Scientist: The site centres on an exposed helical isoleucine of the target, a peptidase M20 dimerisation domain-containing protein from Gemella. The binder is an antibody Fv.

Target sequence: MHTYLVNIFGKGGHGAEPHEAIDTTVITGEFVRKTAKYKNIEIISVKSGAAFNVISGKAEINLKTDNLEQLKSILASLLIYYGEQTRFEIIDI

Starting design: VH: QVQLVQSGAEVKKPGASVKVSCKAFGYTSTYYLMHWVRQAPGQGLEWVGWIFIKYGFKNYAQKFQGRVTMTRDTSISTAYMELSRLRSDDTAVYYCARLPPRDPDLGIWGQGTMVTVSS VL: DIQMTQSPSSVSASVGDRVTIACRASESVRYKLNWYQQRPGKAPQLLIYAASSLHSGVPSRFSGSGSGTDFTLTINSLQPEDFATYYCQQHDYIQLTFGGGTKLEIK

How does the antibody meet that isoleucine?

Colleague: That is target Ile80, and VH Tyr31, Leu33 and Phe52 gather around it, while VL reaches across to the stretch from target Glu30 to Tyr38. Numbering is sequential along each chain, not by an antibody scheme. All structures and binding effects here are computed, and none is measured.

Scientist: What does VH L33F, in CDR-H1, do?

Colleague: It ranks lower than the starting design, which remains the parent. The leucine rests against target Ile80, while the phenylalanine variant has no reliable predicted pose, so its contacts cannot explain the drop.

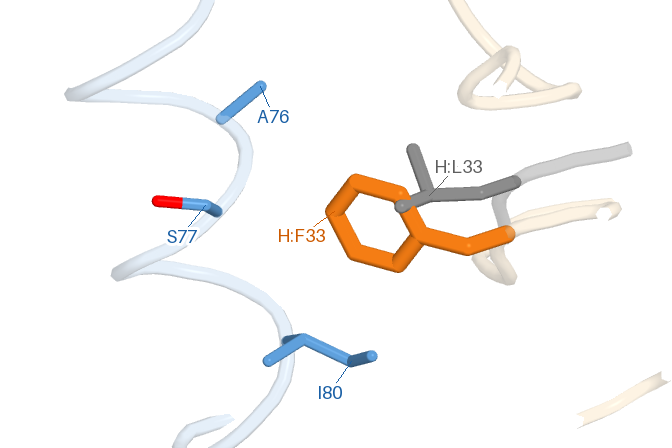
VH L33F is shown with the old side chain in gray, the new one in orange, and target Ala76, Ser77 and Ile80 in blue. These views use one predicted model apiece and draw its polar contacts as dashes; some don't hold up in repeat predictions, and the text doesn't count them.

Scientist: And VH S29N, in the same loop?

Colleague: That is predicted to be deleterious. The serine hydrogen-bonds to target Glu84. Asparagine can donate a hydrogen bond too, but its longer reach may not suit the spacing. Without a dependable pose, that is only an inference.

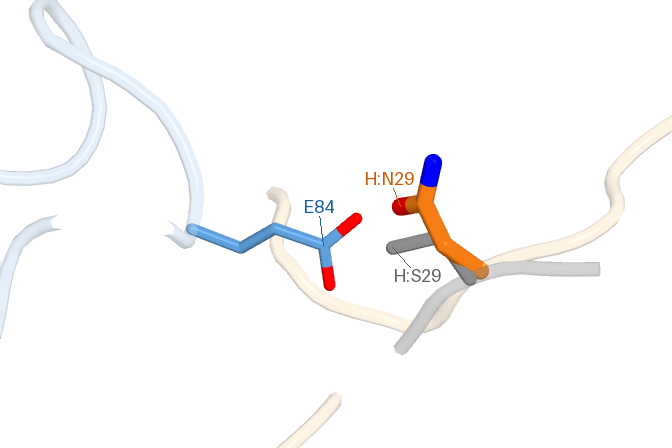
VH S29N is shown beside target Glu84.

Scientist: How does VH F52W fare in CDR-H2?

Colleague: It ranks far worse. The parent's phenylalanine lies on target Ala76 and Ile80, a helical turn apart. The variant cannot be placed with confidence, though the larger indole plausibly fits that nonpolar patch poorly.

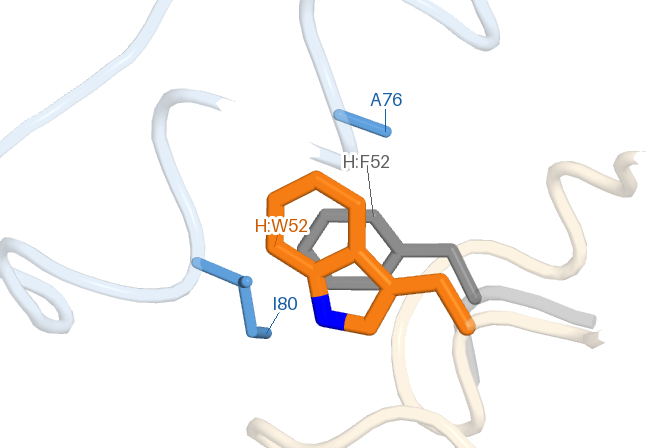
VH F52W appears with target Ala76 and Ile80.

Scientist: What about VH W50H, also in CDR-H2?

Colleague: By the model, it is less likely to bind. Tryptophan covers target Ser73 and Ala76. Histidine is smaller and more polar, so it may not span that surface, but the variant's pose is uncertain.

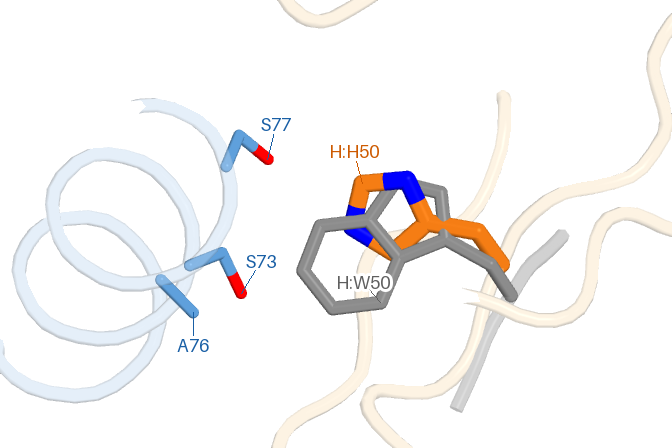
VH W50H is drawn with target Ser73, Ala76 and Ser77.

Scientist: Suppose VH Y31D, L33Y and W50F come together with VL K32T.

Colleague: The combination ranks lower. In the parent, VH Tyr31 touches target Ile80, Gly83 and Glu84, VH Leu33 and Trp50 lie on the helix, and VL Lys32 has no lasting target contact. Aspartate near target Glu84 could be repelled, but no trustworthy pose emerges, and no single mutation can take the blame.

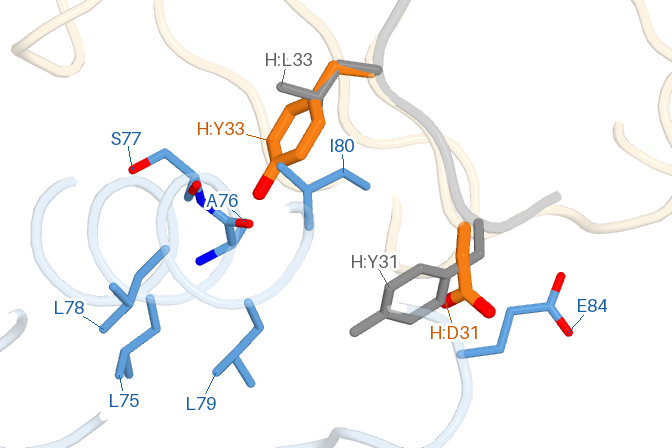
VH Y31D and L33Y are laid onto the parent's pose, with target Leu75 through Ile80 and Glu84.

Scientist: What happens with VH S29F?

Colleague: It is predicted to be strongly deleterious, and its placement is unresolved. Phenylalanine cannot replace the serine's hydrogen bond to target Glu84. Taken with the asparagine variant, this suggests that a small polar side chain suits the position.

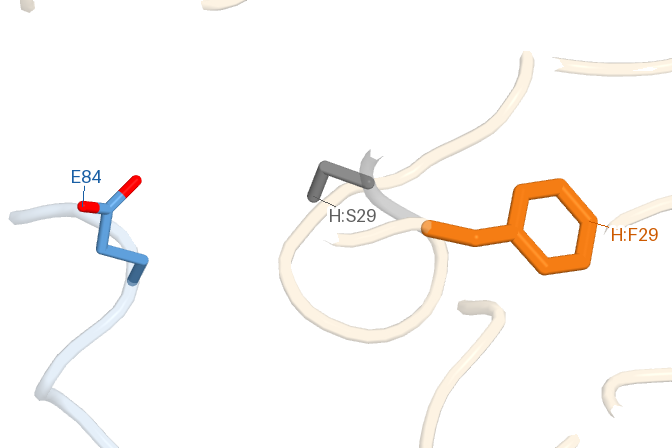
VH S29F is pictured next to target Glu84.

Scientist: And VH R102F, in CDR-H3?

Colleague: That ranks far lower. Arginine lies against target Tyr81 and hydrogen-bonds to its backbone. A phenyl ring has no donor for that bond, which may contribute, although the model settles on no convincing pose.

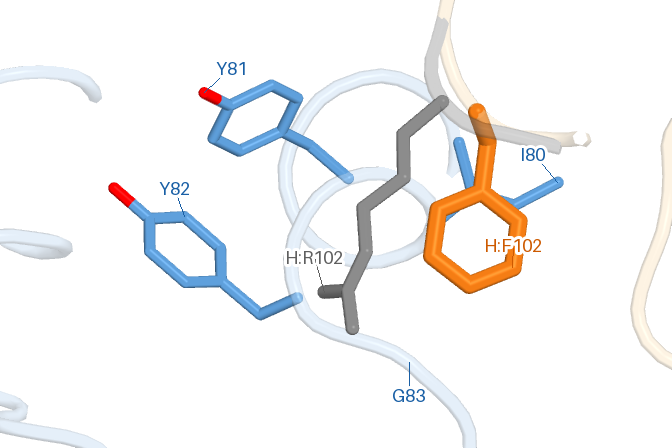
VH R102F is shown with target Ile80, Tyr81, Tyr82 and Gly83.

Scientist: What does VH Y31F do?

Colleague: It is predicted to be beneficial, and this variant becomes the parent. Removing the hydroxyl gives up hydrogen bonds to target Thr86 and the backbone of Gly83. The ring still meets target Ile80, Gly83 and Glu84, and now reaches Leu79. Perhaps it settles better onto the nonpolar surface with no hydroxyl to satisfy.

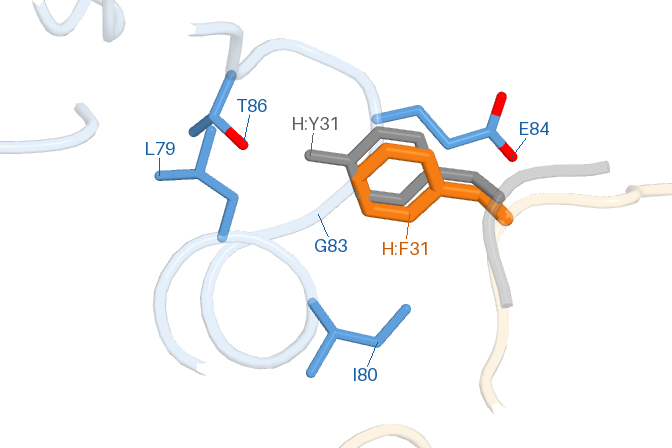
VH Y31F appears with target Leu79, Ile80, Gly83, Glu84 and Thr86.

Scientist: How about VH P101V, in CDR-H3?

Colleague: It ranks higher and is carried forward. Proline and valine both sit against target Tyr81, so the contacts don't explain the gain. Valine may free the loop's backbone while keeping a compact hydrophobic side chain.

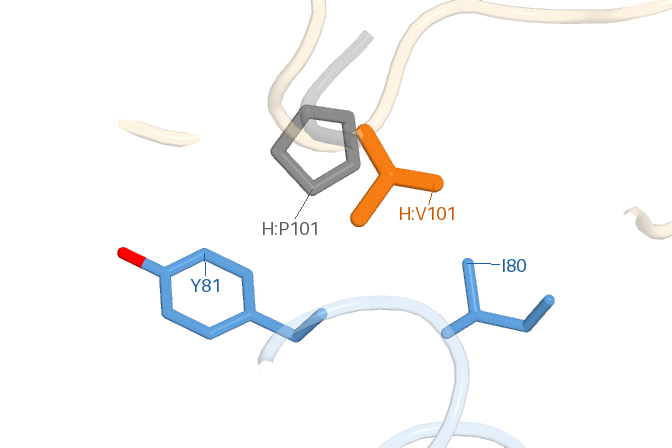
VH P101V is drawn beside target Ile80 and Tyr81.

Scientist: On that parent, what comes of VH F31T?

Colleague: The variant is much less likely to bind, by the model. Threonine keeps contact with target Glu84 but loses Leu79, Ile80 and Gly83. It seems too short to cover the hydrophobic patch that the ring reaches.

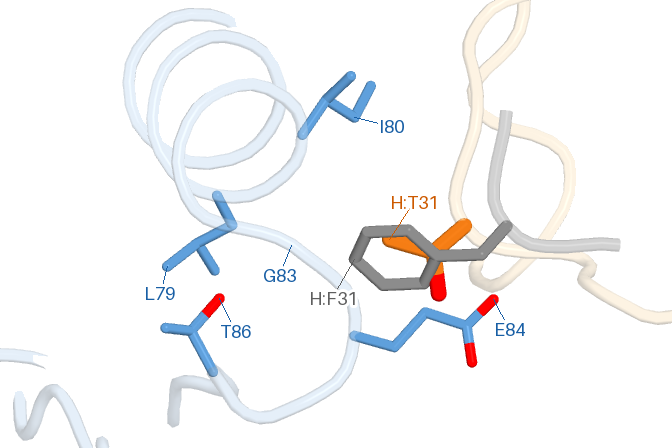
VH F31T is shown with target Leu79, Ile80, Gly83, Glu84 and Thr86.

Scientist: What about VL R30Q, in CDR-L1?

Colleague: It ranks better and becomes the parent. Arginine forms a salt bridge with target Glu30 but also lies against the like-charged Arg33. Glutamine gives up the bridge, stays against target Arg33 and hydrogen-bonds to it. Relief of repulsion could be the reason, though VL Lys32 now comes close to the positive target residues Arg33 and Lys34.

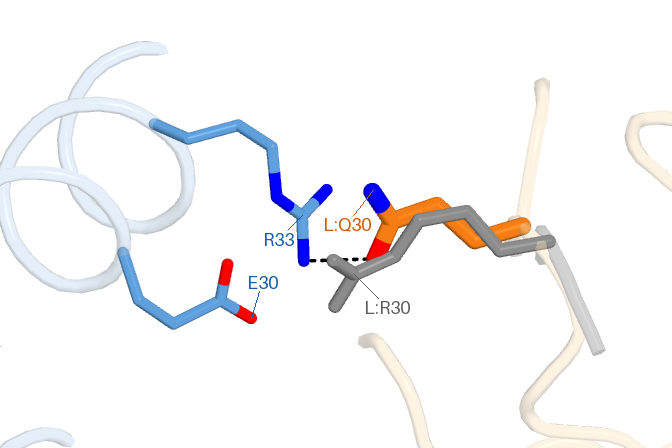
VL R30Q is pictured with target Glu30 and Arg33.

Scientist: And VH R102M?

Colleague: That is predicted to be deleterious, so arginine stays. Methionine preserves the packing against target Tyr81 but not the hydrogen bond to its backbone. As with phenylalanine here, a nonpolar side chain appears unable to stand in for a donor.

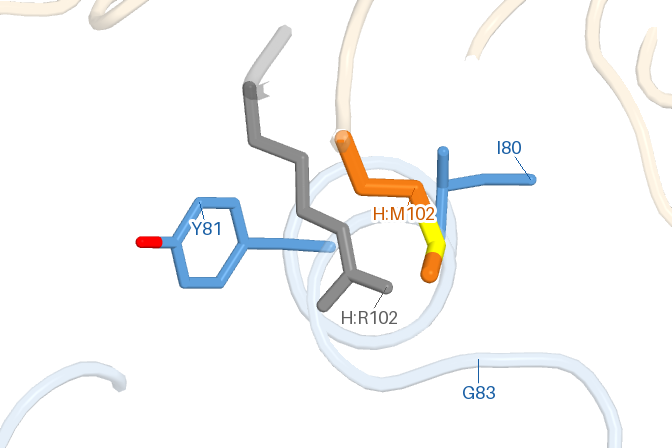
VH R102M appears beside target Ile80, Tyr81 and Gly83.

Scientist: How does VH L33F fare on the current parent?

Colleague: Here it is predicted to be neutral, and the parent keeps leucine. Phenylalanine extends the contact from target Ile80 to Ala76 and Ser77, while VH Trp50 loses touch with target Ala76, so gain and loss may cancel. The same mutation ranks lower in the starting design, which suggests that its effect depends on the surrounding sequence.

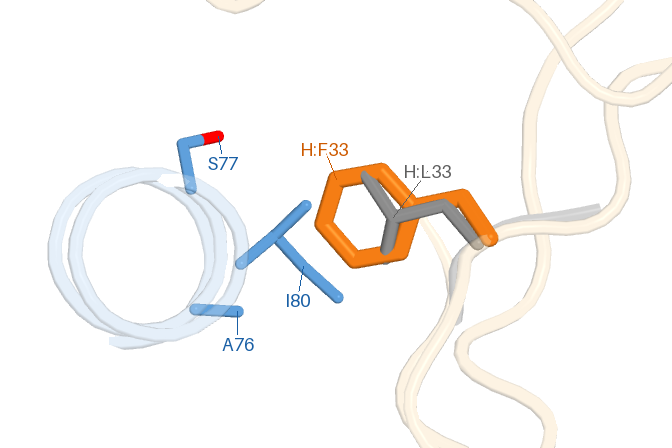
VH L33F is drawn with target Ala76, Ser77 and Ile80.

Scientist: What if VH L33F and F57Y are combined with VL Q30R and L96Y?

Colleague: That variant ranks higher and becomes the parent, with all four mutations. VH Phe33 again covers target Ala76, Ser77 and Ile80. VH Tyr57, in CDR-H2, keeps the phenylalanine's contacts with target Lys72 and Phe88 and adds Ala76. VL Arg30 returns, trading the hydrogen bond to target Arg33 for the Glu30 salt bridge and a like-charged neighbour. VL position 96, in CDR-L3, has no consistent target contact as either residue.

Elsewhere, VH Asn59 gains a hydrogen bond to target Ser73, VL Lys32 comes to rest on target Tyr81, and VL Asp92 loses a salt bridge with target Lys37. Fuller coverage of the helix may be what helps, but the credit belongs to the set.

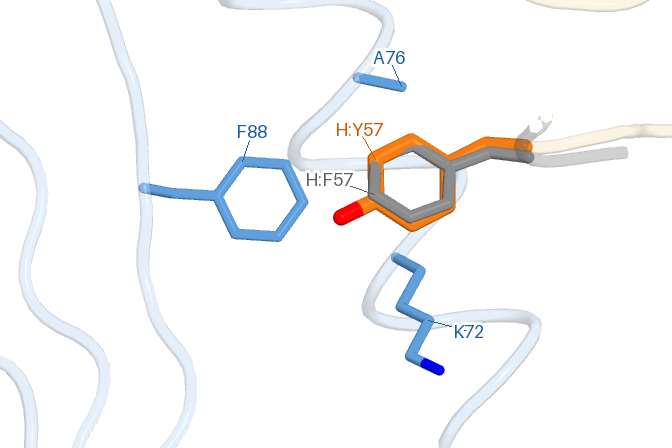
VH F57Y is shown with target Lys72, Ala76 and Phe88.

Scientist: From there, what does VH W50Y do?

Colleague: It ranks worse. Where tryptophan lies across target Ser73 and Ala76, tyrosine only grazes Ser73, and VH Asn59 loses its hydrogen bond to that serine. The broad indole may both fill the space and support the neighbouring bond.

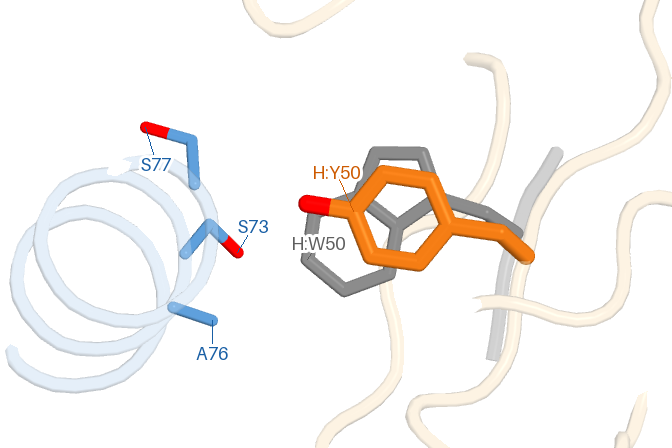
VH W50Y appears with target Ser73, Ala76 and Ser77.

Scientist: And VH W50L?

Colleague: By the model, it is far less likely to bind. Leucine hardly reaches target Ser73, leaves Ala76, and the antibody shifts on the target. VH Phe52 loses target Leu79, and VH Asn59 loses both its packing and its hydrogen bond with target Ser73. I infer that the tryptophan helps position the whole loop.

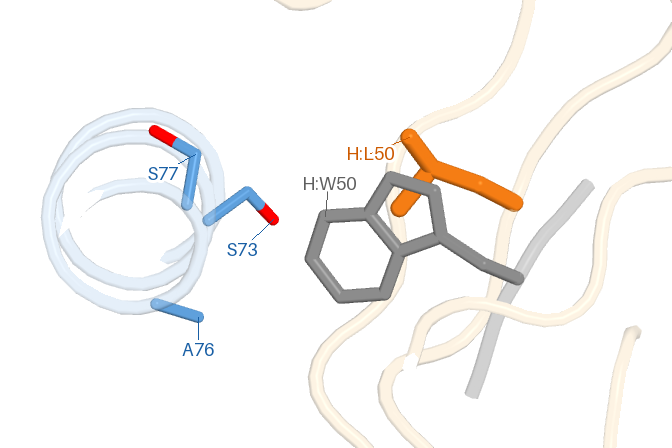
VH W50L is pictured with target Ser73, Ala76 and Ser77.

Scientist: What is the outcome for VH F52N?

Colleague: It is predicted to be deleterious. In this parent the phenylalanine covers target Ala76, Leu79 and Ile80, whereas asparagine holds no persistent contact, and VH Asn59 stops packing against target Ser73. VL His91 picks up packing and hydrogen bonds with target Tyr81, apparently too little to compensate.

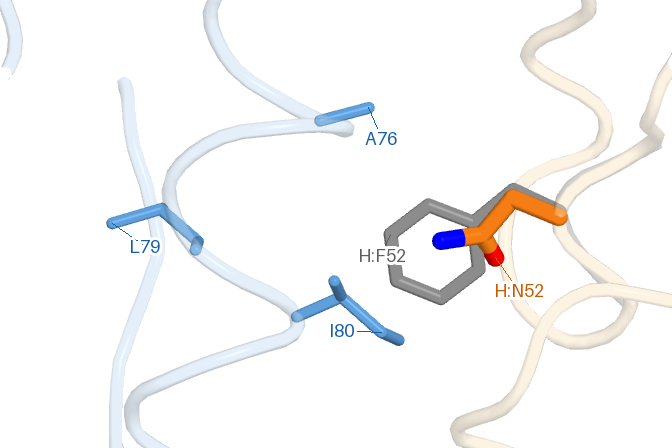
VH F52N is drawn beside target Ala76, Leu79 and Ile80.

Scientist: Which design ranks best overall?

Colleague: The one carrying VH Y31F, L33F, F57Y and P101V with VL L96Y, and with VL position 30 back at arginine. It ranks far higher than the start, and its interface is predicted with confidence.

Final design: VH: QVQLVQSGAEVKKPGASVKVSCKAFGYTSTFYFMHWVRQAPGQGLEWVGWIFIKYGYKNYAQKFQGRVTMTRDTSISTAYMELSRLRSDDTAVYYCARLPVRDPDLGIWGQGTMVTVSS VL: DIQMTQSPSSVSASVGDRVTIACRASESVRYKLNWYQQRPGKAPQLLIYAASSLHSGVPSRFSGSGSGTDFTLTINSLQPEDFATYYCQQHDYIQYTFGGGTKLEIK

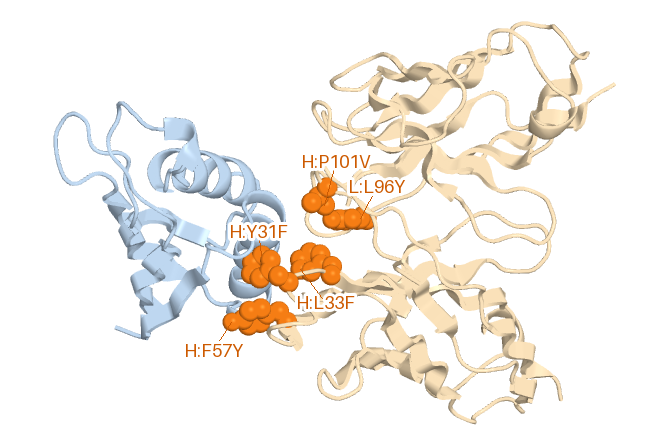
The whole final complex is shown with the target in pale blue, the binder in pale orange, and side chains that differ from the start as orange spheres.

Scientist: So what does this target want from a binder?

Colleague: The predictions favor a closely fitted hydrophobic cover over target Ala76, Leu79 and Ile80. That means phenylalanine at VH 31 and 52, tryptophan at VH 50, and valine at VH 101, which meets target Ile80 in the final model. VH Phe33, VH Tyr57 and VL Tyr96 have support only as part of a combination.

Around the rim, they favor VH Arg102 donating to the backbone of target Tyr81, with VH Asn59 and the VH Lys58 backbone bonding to target Ser73. Serine is preferred at VH 29, though its bond to target Glu84 is not among the final contacts. VL 30 takes glutamine or arginine, depending on context.

They disfavor larger residues at VH 29, a short polar one at VH 31, smaller ones at VH 50, tryptophan or asparagine at VH 52, and nonpolar replacements for VH Arg102.